Side-chain substitutions in a nanobody against ORF066

The target is the protein ORF066. The site considered here is a largely helical surface, rich in tyrosines and bordered by loops and short strands.

Target sequence: MTPEQTNALTLIYYYLRQEAADDYETYEHATIKKDGNVEMIEISREQHLEEAMKWAVQEIEKQFKLVPEPNKPTIERN

Starting nanobody: QVQLVESGGGLAKPGGSLRLSCVATGTVFNPLVMGWYRQAPGKDRELVAEIMVDGSARYADSVKGRFTISRDDAKNAVYLQMSDLKSEDTAVYYCNIRSYLNLFVEDGRQDYWGQGTRVTVSS

Modelled complex:
Amino acid sequence: MTPEQTNALTLIYYYLRQEAADDYETYEHATIKKDGNVEMIEISREQHLEEAMKWAVQEIEKQFKLVPEPNKPTIERN
Amino acid sequence: QVQLVESGGGLAKPGGSLRLSCVATGTVFNPLVMGWYRQAPGKDRELVAEIMVDGSARYADSVKGRFTISRDDAKNAVYLQMSDLKSEDTAVYYCNIRSYLNLFVEDGRQDYWGQGTRVTVSS
């Protein structure tokens, strides 16, 4: 592994380890609104963990030069 | 050796604004969490704000909506924009960086603290 790949795995591992053990109920995330302004919004722990997992996947794909999976078809329930 | 250098403190009036900066000298490996703490005379040091590697943040209830934390990983810097300042914001403000050498090293955690910058809010 290159030093850059090792650094990426280090951040991913320790961040996910921290967030898995963390028990806060709400978190604040920045969003960009339609007018271009940044707004801090409060989201649930579930939504925060989803964003953390997405971040981790994106870091792996970037640092290891992986090709993202193709879009999956939406499965609709009747 | 890593040193955290805070700046931007000083005297402000109620309702005013200040922007604190903290820049690390030397090499900081894998900064995971950057934050600001404060200590008023006779009180314990308390968390003001912290920002994670993915940009998510947490704030003390007393500063929500008034203070904004940000980080610049290219500069190993963390910032605190303080707005609508109140007398109870008077304190010495300290920056903190929690980092890790790498995941293969035991006890690789490194915590860095600045020496502090004084903020005084007085009428």
């Amino acid at each position: 592994m290159t030093p850059e790949q090792t650094n990426a795995l280090t951040l991913i591992y320790y961040y996910l380890r921290q967030e898995a053990a963390d028990d806060y109920e709400t978190y604040e995330h920045a969003t960009i609104k339609k007018d271009g302004n940044v707004e801090m919004i409060e989201i649930s722990r579930e939504q925060h963990l989803e964003e953390a997992m997405k971040w981790a996947v994106q870091e792996i794909e970037k640092q290891f030069k992986l090709v993202p999976e193709p879009n999956k078809p939406t499965i609709e329930r009747n | 050796q890593v040193q955290l250098v805070e700046s931007g403190g000083g005297l402000a009036k109620p309702g005013g604004s200040l922007r604190l900066s903290c820049v690390a000298t030397g090499t900081v490996f894998n900064p995971l969490v950057m934050g600001w703490y404060r200590q008023a005379p006779g009180k314990d040091r308390e968390l003001v704000a912290e920002i994670m590697v993915d940009g998510s943040a947490r704030y003390a209830d007393s500063v929500k909506g008034r203070f904004t934390i940000s980080r610049d990983d290219a500069k190993n810097a963390v910032y605190l924009q303080m707005s609508d300042l109140k007398s109870e914001d008077t304190a010495v403000y300290y920056c903190n960086i929690r980092s890790y050498l790498n995941l293969f090293v035991e006890d690789g955690r490194q915590d860095y603290w600045g020496q502090g910058t004084r903020v005084t809010v007085s009428s």

Residues are numbered sequentially along each chain, without an antibody numbering scheme. All structures and effects below come from computation, and real binding may differ.

Initially, the nanobody's CDR1 lies against target N7, T10, L11, Y14 and Y15. CDR2 meets target Y15, W55 and the stretch from Y24 to H29, while CDR3 follows the first helix. Each variant is built on the template, meaning the best design so far, and compared with it. Substituted residues always belong to the nanobody.

The first variant is S56->E/Y100->W. In CDR2, S56 hydrogen-bonds to target Y15 and rests against H29; in CDR3, Y100 lies on target Y14. The predicted grip on the target loosens greatly. No reliable bound arrangement emerges. The added negative charge or the larger ring could be responsible, but the pair cannot be separated.

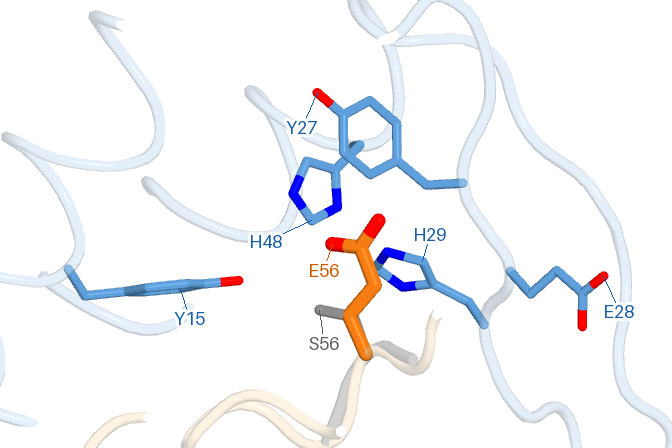
S56->E overlaid on the template's pose near target Y15, E28 and H29, with the old side chain gray, the new one orange and target residues blue. Dashes in these pictures mark polar contacts in a single prediction; the text counts only contacts that most of the models share.

Next comes V33->S/S56->R. V33, in CDR1, only grazes target Q18, and S56 touches Y15 and H29. This variant is predicted to bind more strongly than the template. S33 has no lasting target contact, but R56 forms a salt bridge with target E19 and lies against H48, hydrogen-bonding to it, backbone included. Framework K64 gains a salt bridge with target E28, while A57 loses its backbone bond to that residue. Arginine's reach is a plausible cause, although neither substitution is tested alone. This variant becomes the template.

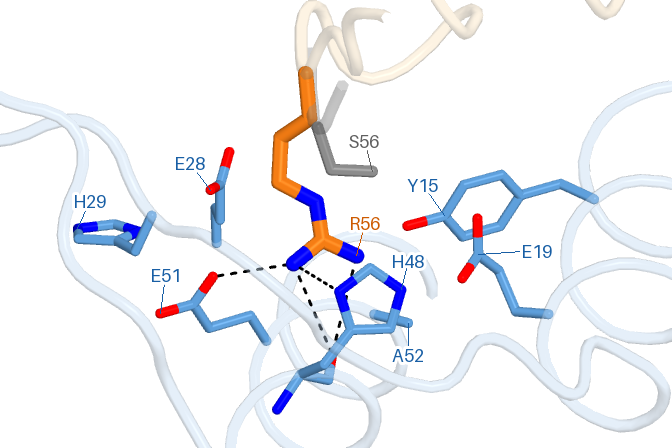
S56->R with target Y15, E19, H29 and H48.

D54->G/A57->E alters CDR2. D54 hydrogen-bonds to target Y15 and fits against Y15 and W55, though it sits near the like-charged E19; A57 just brushes target M40. Relative to the template, the variant is expected to bind worse. E57 gains hydrogen bonds to target H29 and the A30 backbone, but glycine scarcely reaches the aromatic pair, and R56 loses its hydrogen bonds to H48. The losses apparently outweigh the gains.

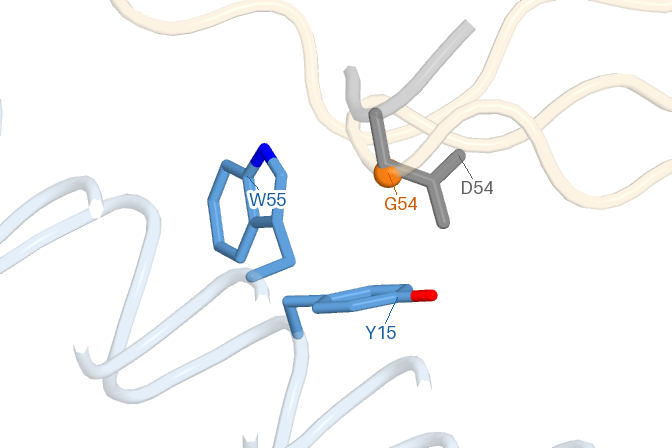
D54->G beside target Y15 and W55.

D54->E/L103->I lengthens the acid on target Y15 and W55 and reshapes L103, a CDR3 residue that lies on target L9, T10 and Y13 and hydrogen-bonds to T10 through its backbone. The variant shows poorer predicted binding. Both new residues keep those interactions, yet R56 loses its hydrogen bonds to target H48. The cost may therefore be indirect.

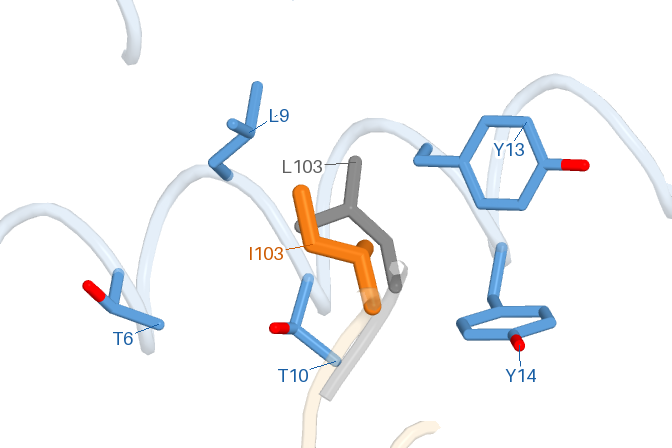
L103->I among target L9, T10 and Y13.

L101->D replaces a CDR3 leucine that makes only glancing contact with target N7. The modelled grip loosens sharply, and no dependable pose is found. So faint a contact does not explain this; perhaps the leucine supports the loop's shape, or a charge is unwelcome here.

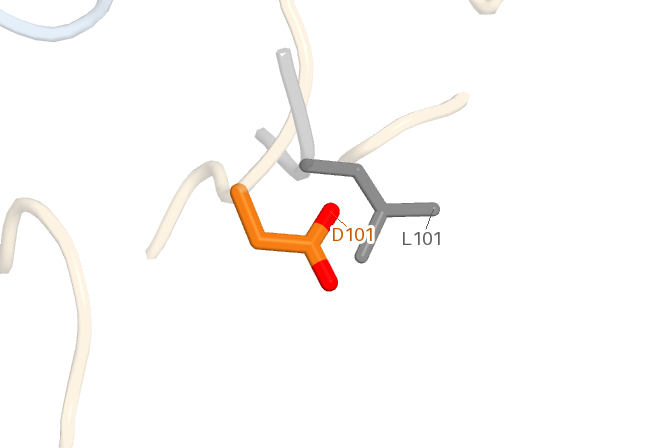
L101->D, with no target residue close enough to be drawn.

D54->H/L103->I revisits the aspartate on target Y15 and W55 and the leucine on L9, T10 and Y13. Binding is expected to be far weaker than the template's. H54 keeps the aromatic contacts and the hydrogen bond, but I103 slips off target L9 and R56 loses a hydrogen bond to H48. Since the earlier I103 variant fares less badly, histidine seems less suitable than glutamate at position 54.

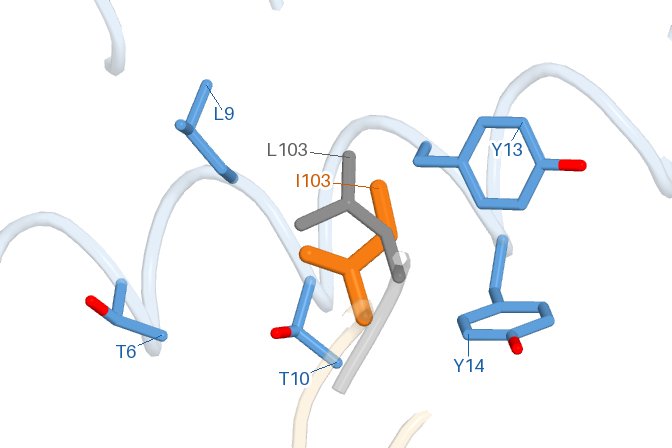
L103->I, here paired with D54->H, near target L9, T10 and Y13.

R56->V/R98->H replaces the arginine that engages target E19 and H48, along with a CDR3 arginine that hydrogen-bonds to target Q18. The variant is predicted to bind much worse than the template. V56 merely rests against target H29 and H48, and H98 has no stable partner. Both side chains are likely too short to preserve the polar links.

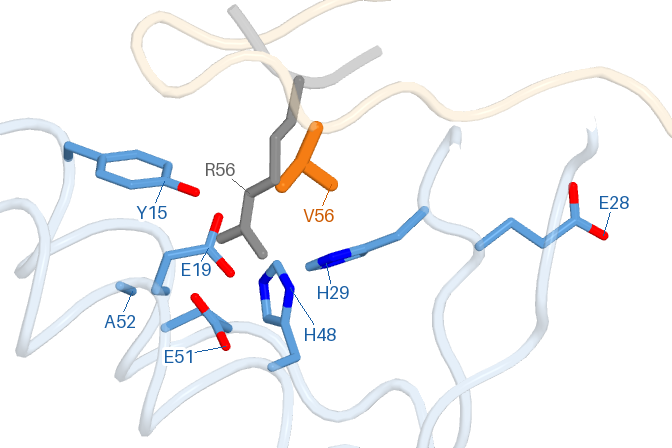
R56->V with target E19, H29 and H48.

R56->T/Y100->W exchanges the same arginine at target E19 and H48 and enlarges the ring on Y14. The variant shows much poorer computed binding, with no trustworthy pose. Tryptophan at 100 has now accompanied this result twice, which casts suspicion on it, though position 56 changes each time too.

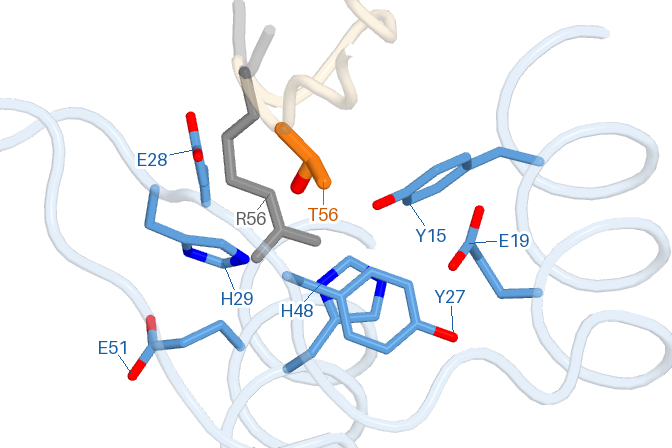
R56->T near target Y15, E19 and H48.

N30->D/M52->F spans CDR1 and CDR2. N30 hydrogen-bonds to target N7 and nestles against N7, T10 and L11, while M52 touches target Q18 in this template. The predicted grip becomes far looser, and the nanobody finds no convincing placement. Aspartate may put a charge in a partly buried spot, or phenylalanine may crowd a space that flexible methionine fits.

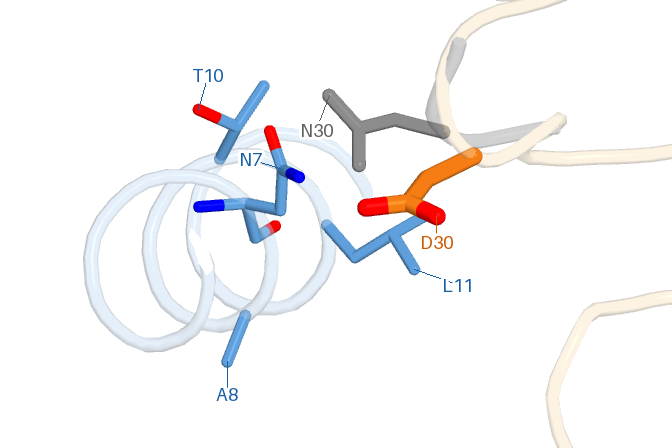
N30->D overlaid on the template's pose beside target N7, T10 and L11.

R58->Y changes a CDR2 arginine that lies against target Y24 and hydrogen-bonds to it. This variant is expected to bind far more weakly than the template. The tyrosine only skims target E19, Y27 and H48, and R56 trades its hydrogen bonds to H48 for one to H29. A rigid ring apparently cannot reproduce the arginine's fit against Y24 and may unsettle its neighbor.

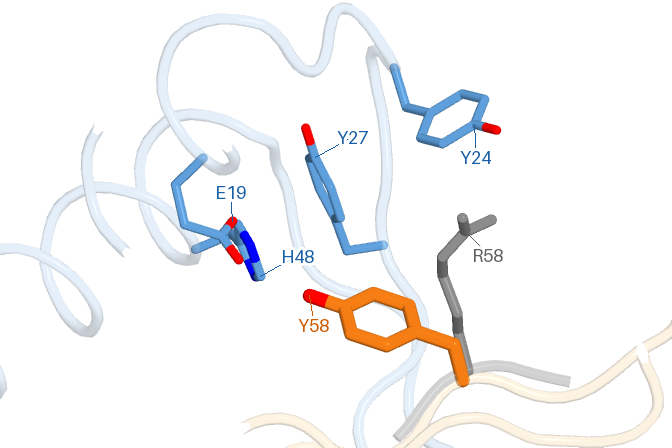
R58->Y among target E19, Y24, Y27 and H48.

E50->D/R56->L shortens a CDR2 glutamate that lightly touches target Y24 and replaces the arginine at E19 and H48. Relative to the template, it is predicted to bind much worse. D50 makes no persistent contact, L56 retains only packing against target H48, and R58 loses its hydrogen bond to Y24. Nonpolar contact at 56 may be insufficient, though D50 could share the blame.

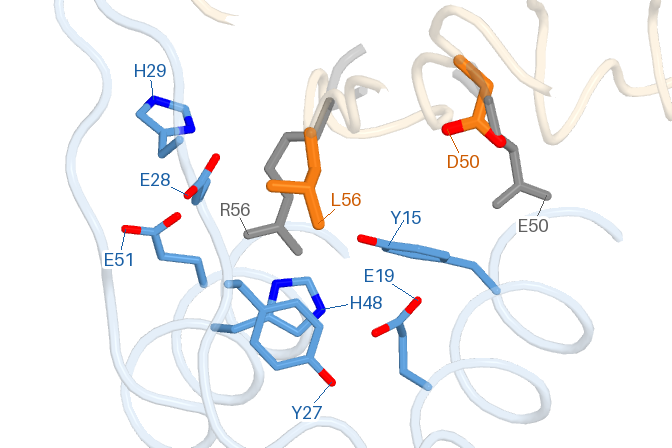
R56->L and E50->D, with target Y15, E19 and H48.

Y100->I changes only the tyrosine lying on target Y14. The variant shows far poorer predicted binding and no credible pose. A branched aliphatic group presumably cannot replace the flat ring. The tryptophan variants suggest, less directly, that being aromatic is not enough either.

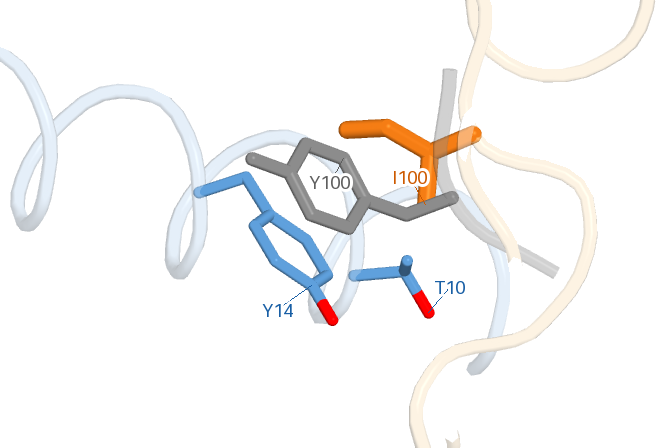
Y100->I near target T10 and Y14.

V53->L/F104->Q alters a CDR2 valine seated among target L11, Y15 and W55 and a CDR3 phenylalanine covering target M1 and T6. The computed grip slackens greatly, leaving no well-defined complex. Leucine may overfill the valine's niche, and glutamine gives up a broad nonpolar face; either could account for the result.

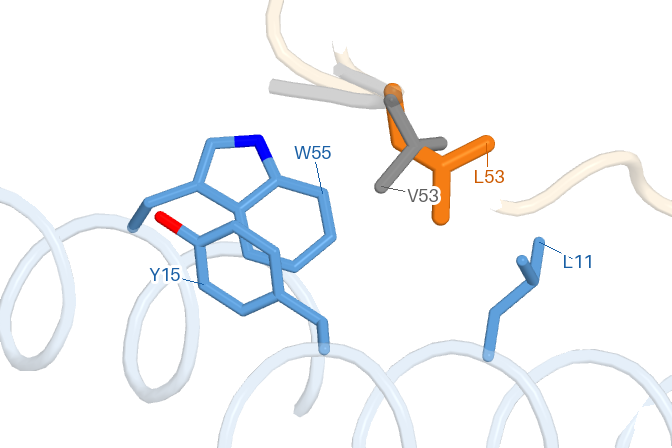
V53->L overlaid on the template's pose among target L11, Y15 and W55.

L32->V/R56->K trims a CDR1 leucine touching target L11, Y14, Y15 and Q18 and swaps the basic residue at E19 and H48. Much weaker binding than the template's is expected. V32 reaches only target Y14 and Y15. K56 stays against H48 without hydrogen-bonding to it and pairs with target E51 instead of E19, while R58 exchanges its hydrogen bond to Y24 for a salt bridge with D22. New charge pairs evidently do not make up for the lost contacts.

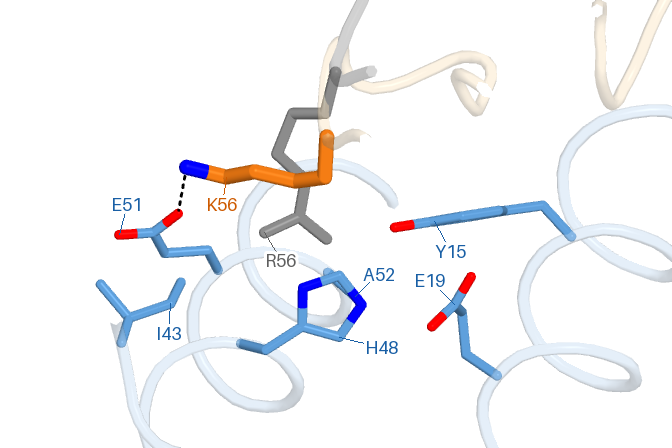
R56->K with target E19, H48 and E51.

R56->Y replaces only the arginine that salt-bridges to target E19 and hydrogen-bonds to H48. Relative to the template, this variant is predicted to bind better. Y56 lies against target H48 and hydrogen-bonds to the backbone of E28. N102 regains a contact with target T6 and D54 is no longer close to E19, although R58 loses its hydrogen bond to Y24. Positive charge is thus dispensable at 56, and a ring with a polar tip seems to fit well. This variant becomes the template.

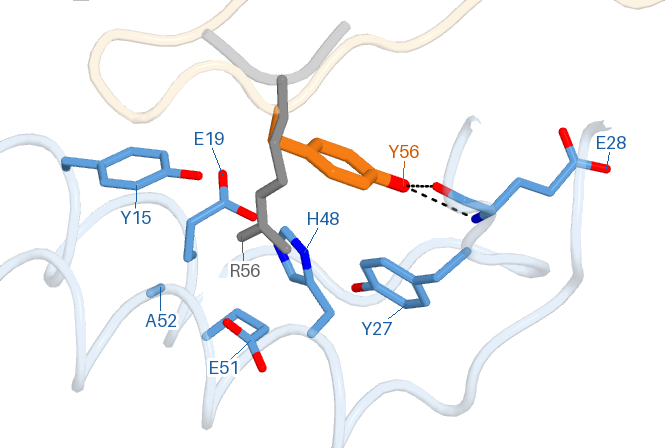
R56->Y with target E19, E28 and H48.

Y56->F removes the hydroxyl from the ring that rests on target H48 and bonds to the E28 backbone. The variant shows poorer modelled binding. F56 touches target H29 and H48 but cannot make the hydrogen bond. Because only the hydroxyl differs, that bond likely contributes to tyrosine's advantage.

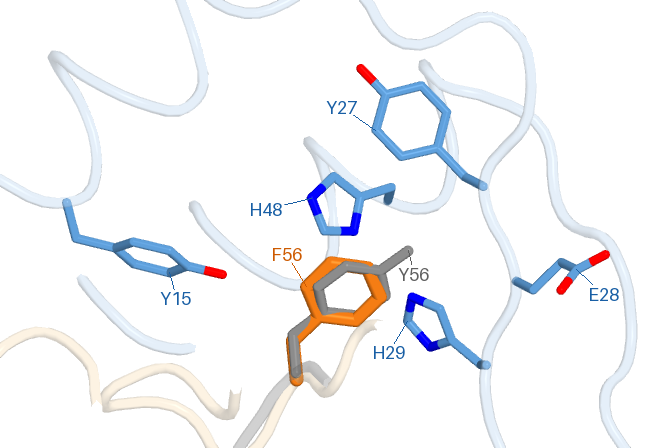
Y56->F near target E28, H29 and H48.

V28->I/Y56->S enlarges a CDR1 valine with no regular target contact and puts serine back in place of the tyrosine spanning target E28 and H48. The predicted grip loosens greatly. I28 also lacks a steady partner, and S56 touches only target H29. A57 recovers its backbone bond to target E28 and R58 pairs with E19, but K64 loses E28. Removing the tyrosine is the likelier cause, though I28 is not tested separately.

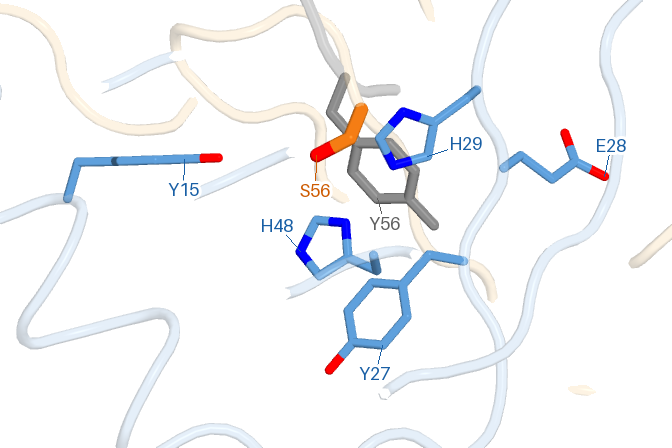
Y56->S near target E28, H29 and H48.

The best design overall carries V33->S/S56->Y. It is predicted to bind far better than the starting nanobody, with moderate confidence in the modelled interface.

Final nanobody: QVQLVESGGGLAKPGGSLRLSCVATGTVFNPLSMGWYRQAPGKDRELVAEIMVDGYARYADSVKGRFTISRDDAKNAVYLQMSDLKSEDTAVYYCNIRSYLNLFVEDGRQDYWGQGTRVTVSS

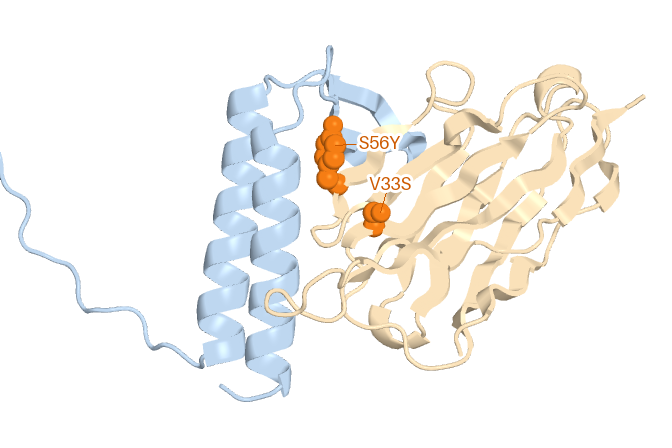
The whole final complex, with the target pale blue, the nanobody pale orange and the side chains that differ from the start as orange spheres.

Against this target, the predictions favor close-fitting nonpolar and aromatic contacts along the first helix, secured by hydrogen bonds. Nanobody L32 and V53 cover target L11 and Y15, Y100 lies on Y14, and L103 and F104 cover the helix's beginning. Polar anchors come from N30 at target N7, D54 at Y15 and R98 at Q18, with K64 pairing with E28. Most of these preferences rest on paired substitutions or modelled contacts alone, but single substitutions support keeping Y100, L101 and the long, flexible R58 beside target Y24.

At position 56, the predictions favor a side chain long enough to lie against target H48 while hydrogen-bonding to the target backbone: tyrosine first, with arginine also serving. They disfavor removing that tyrosine's hydroxyl, replacing the ring at 100 with isoleucine, and placing an acid at 101. They also caution against giving up established packing and hydrogen bonds for new salt bridges, and against assuming that a residue with little target contact is free to change.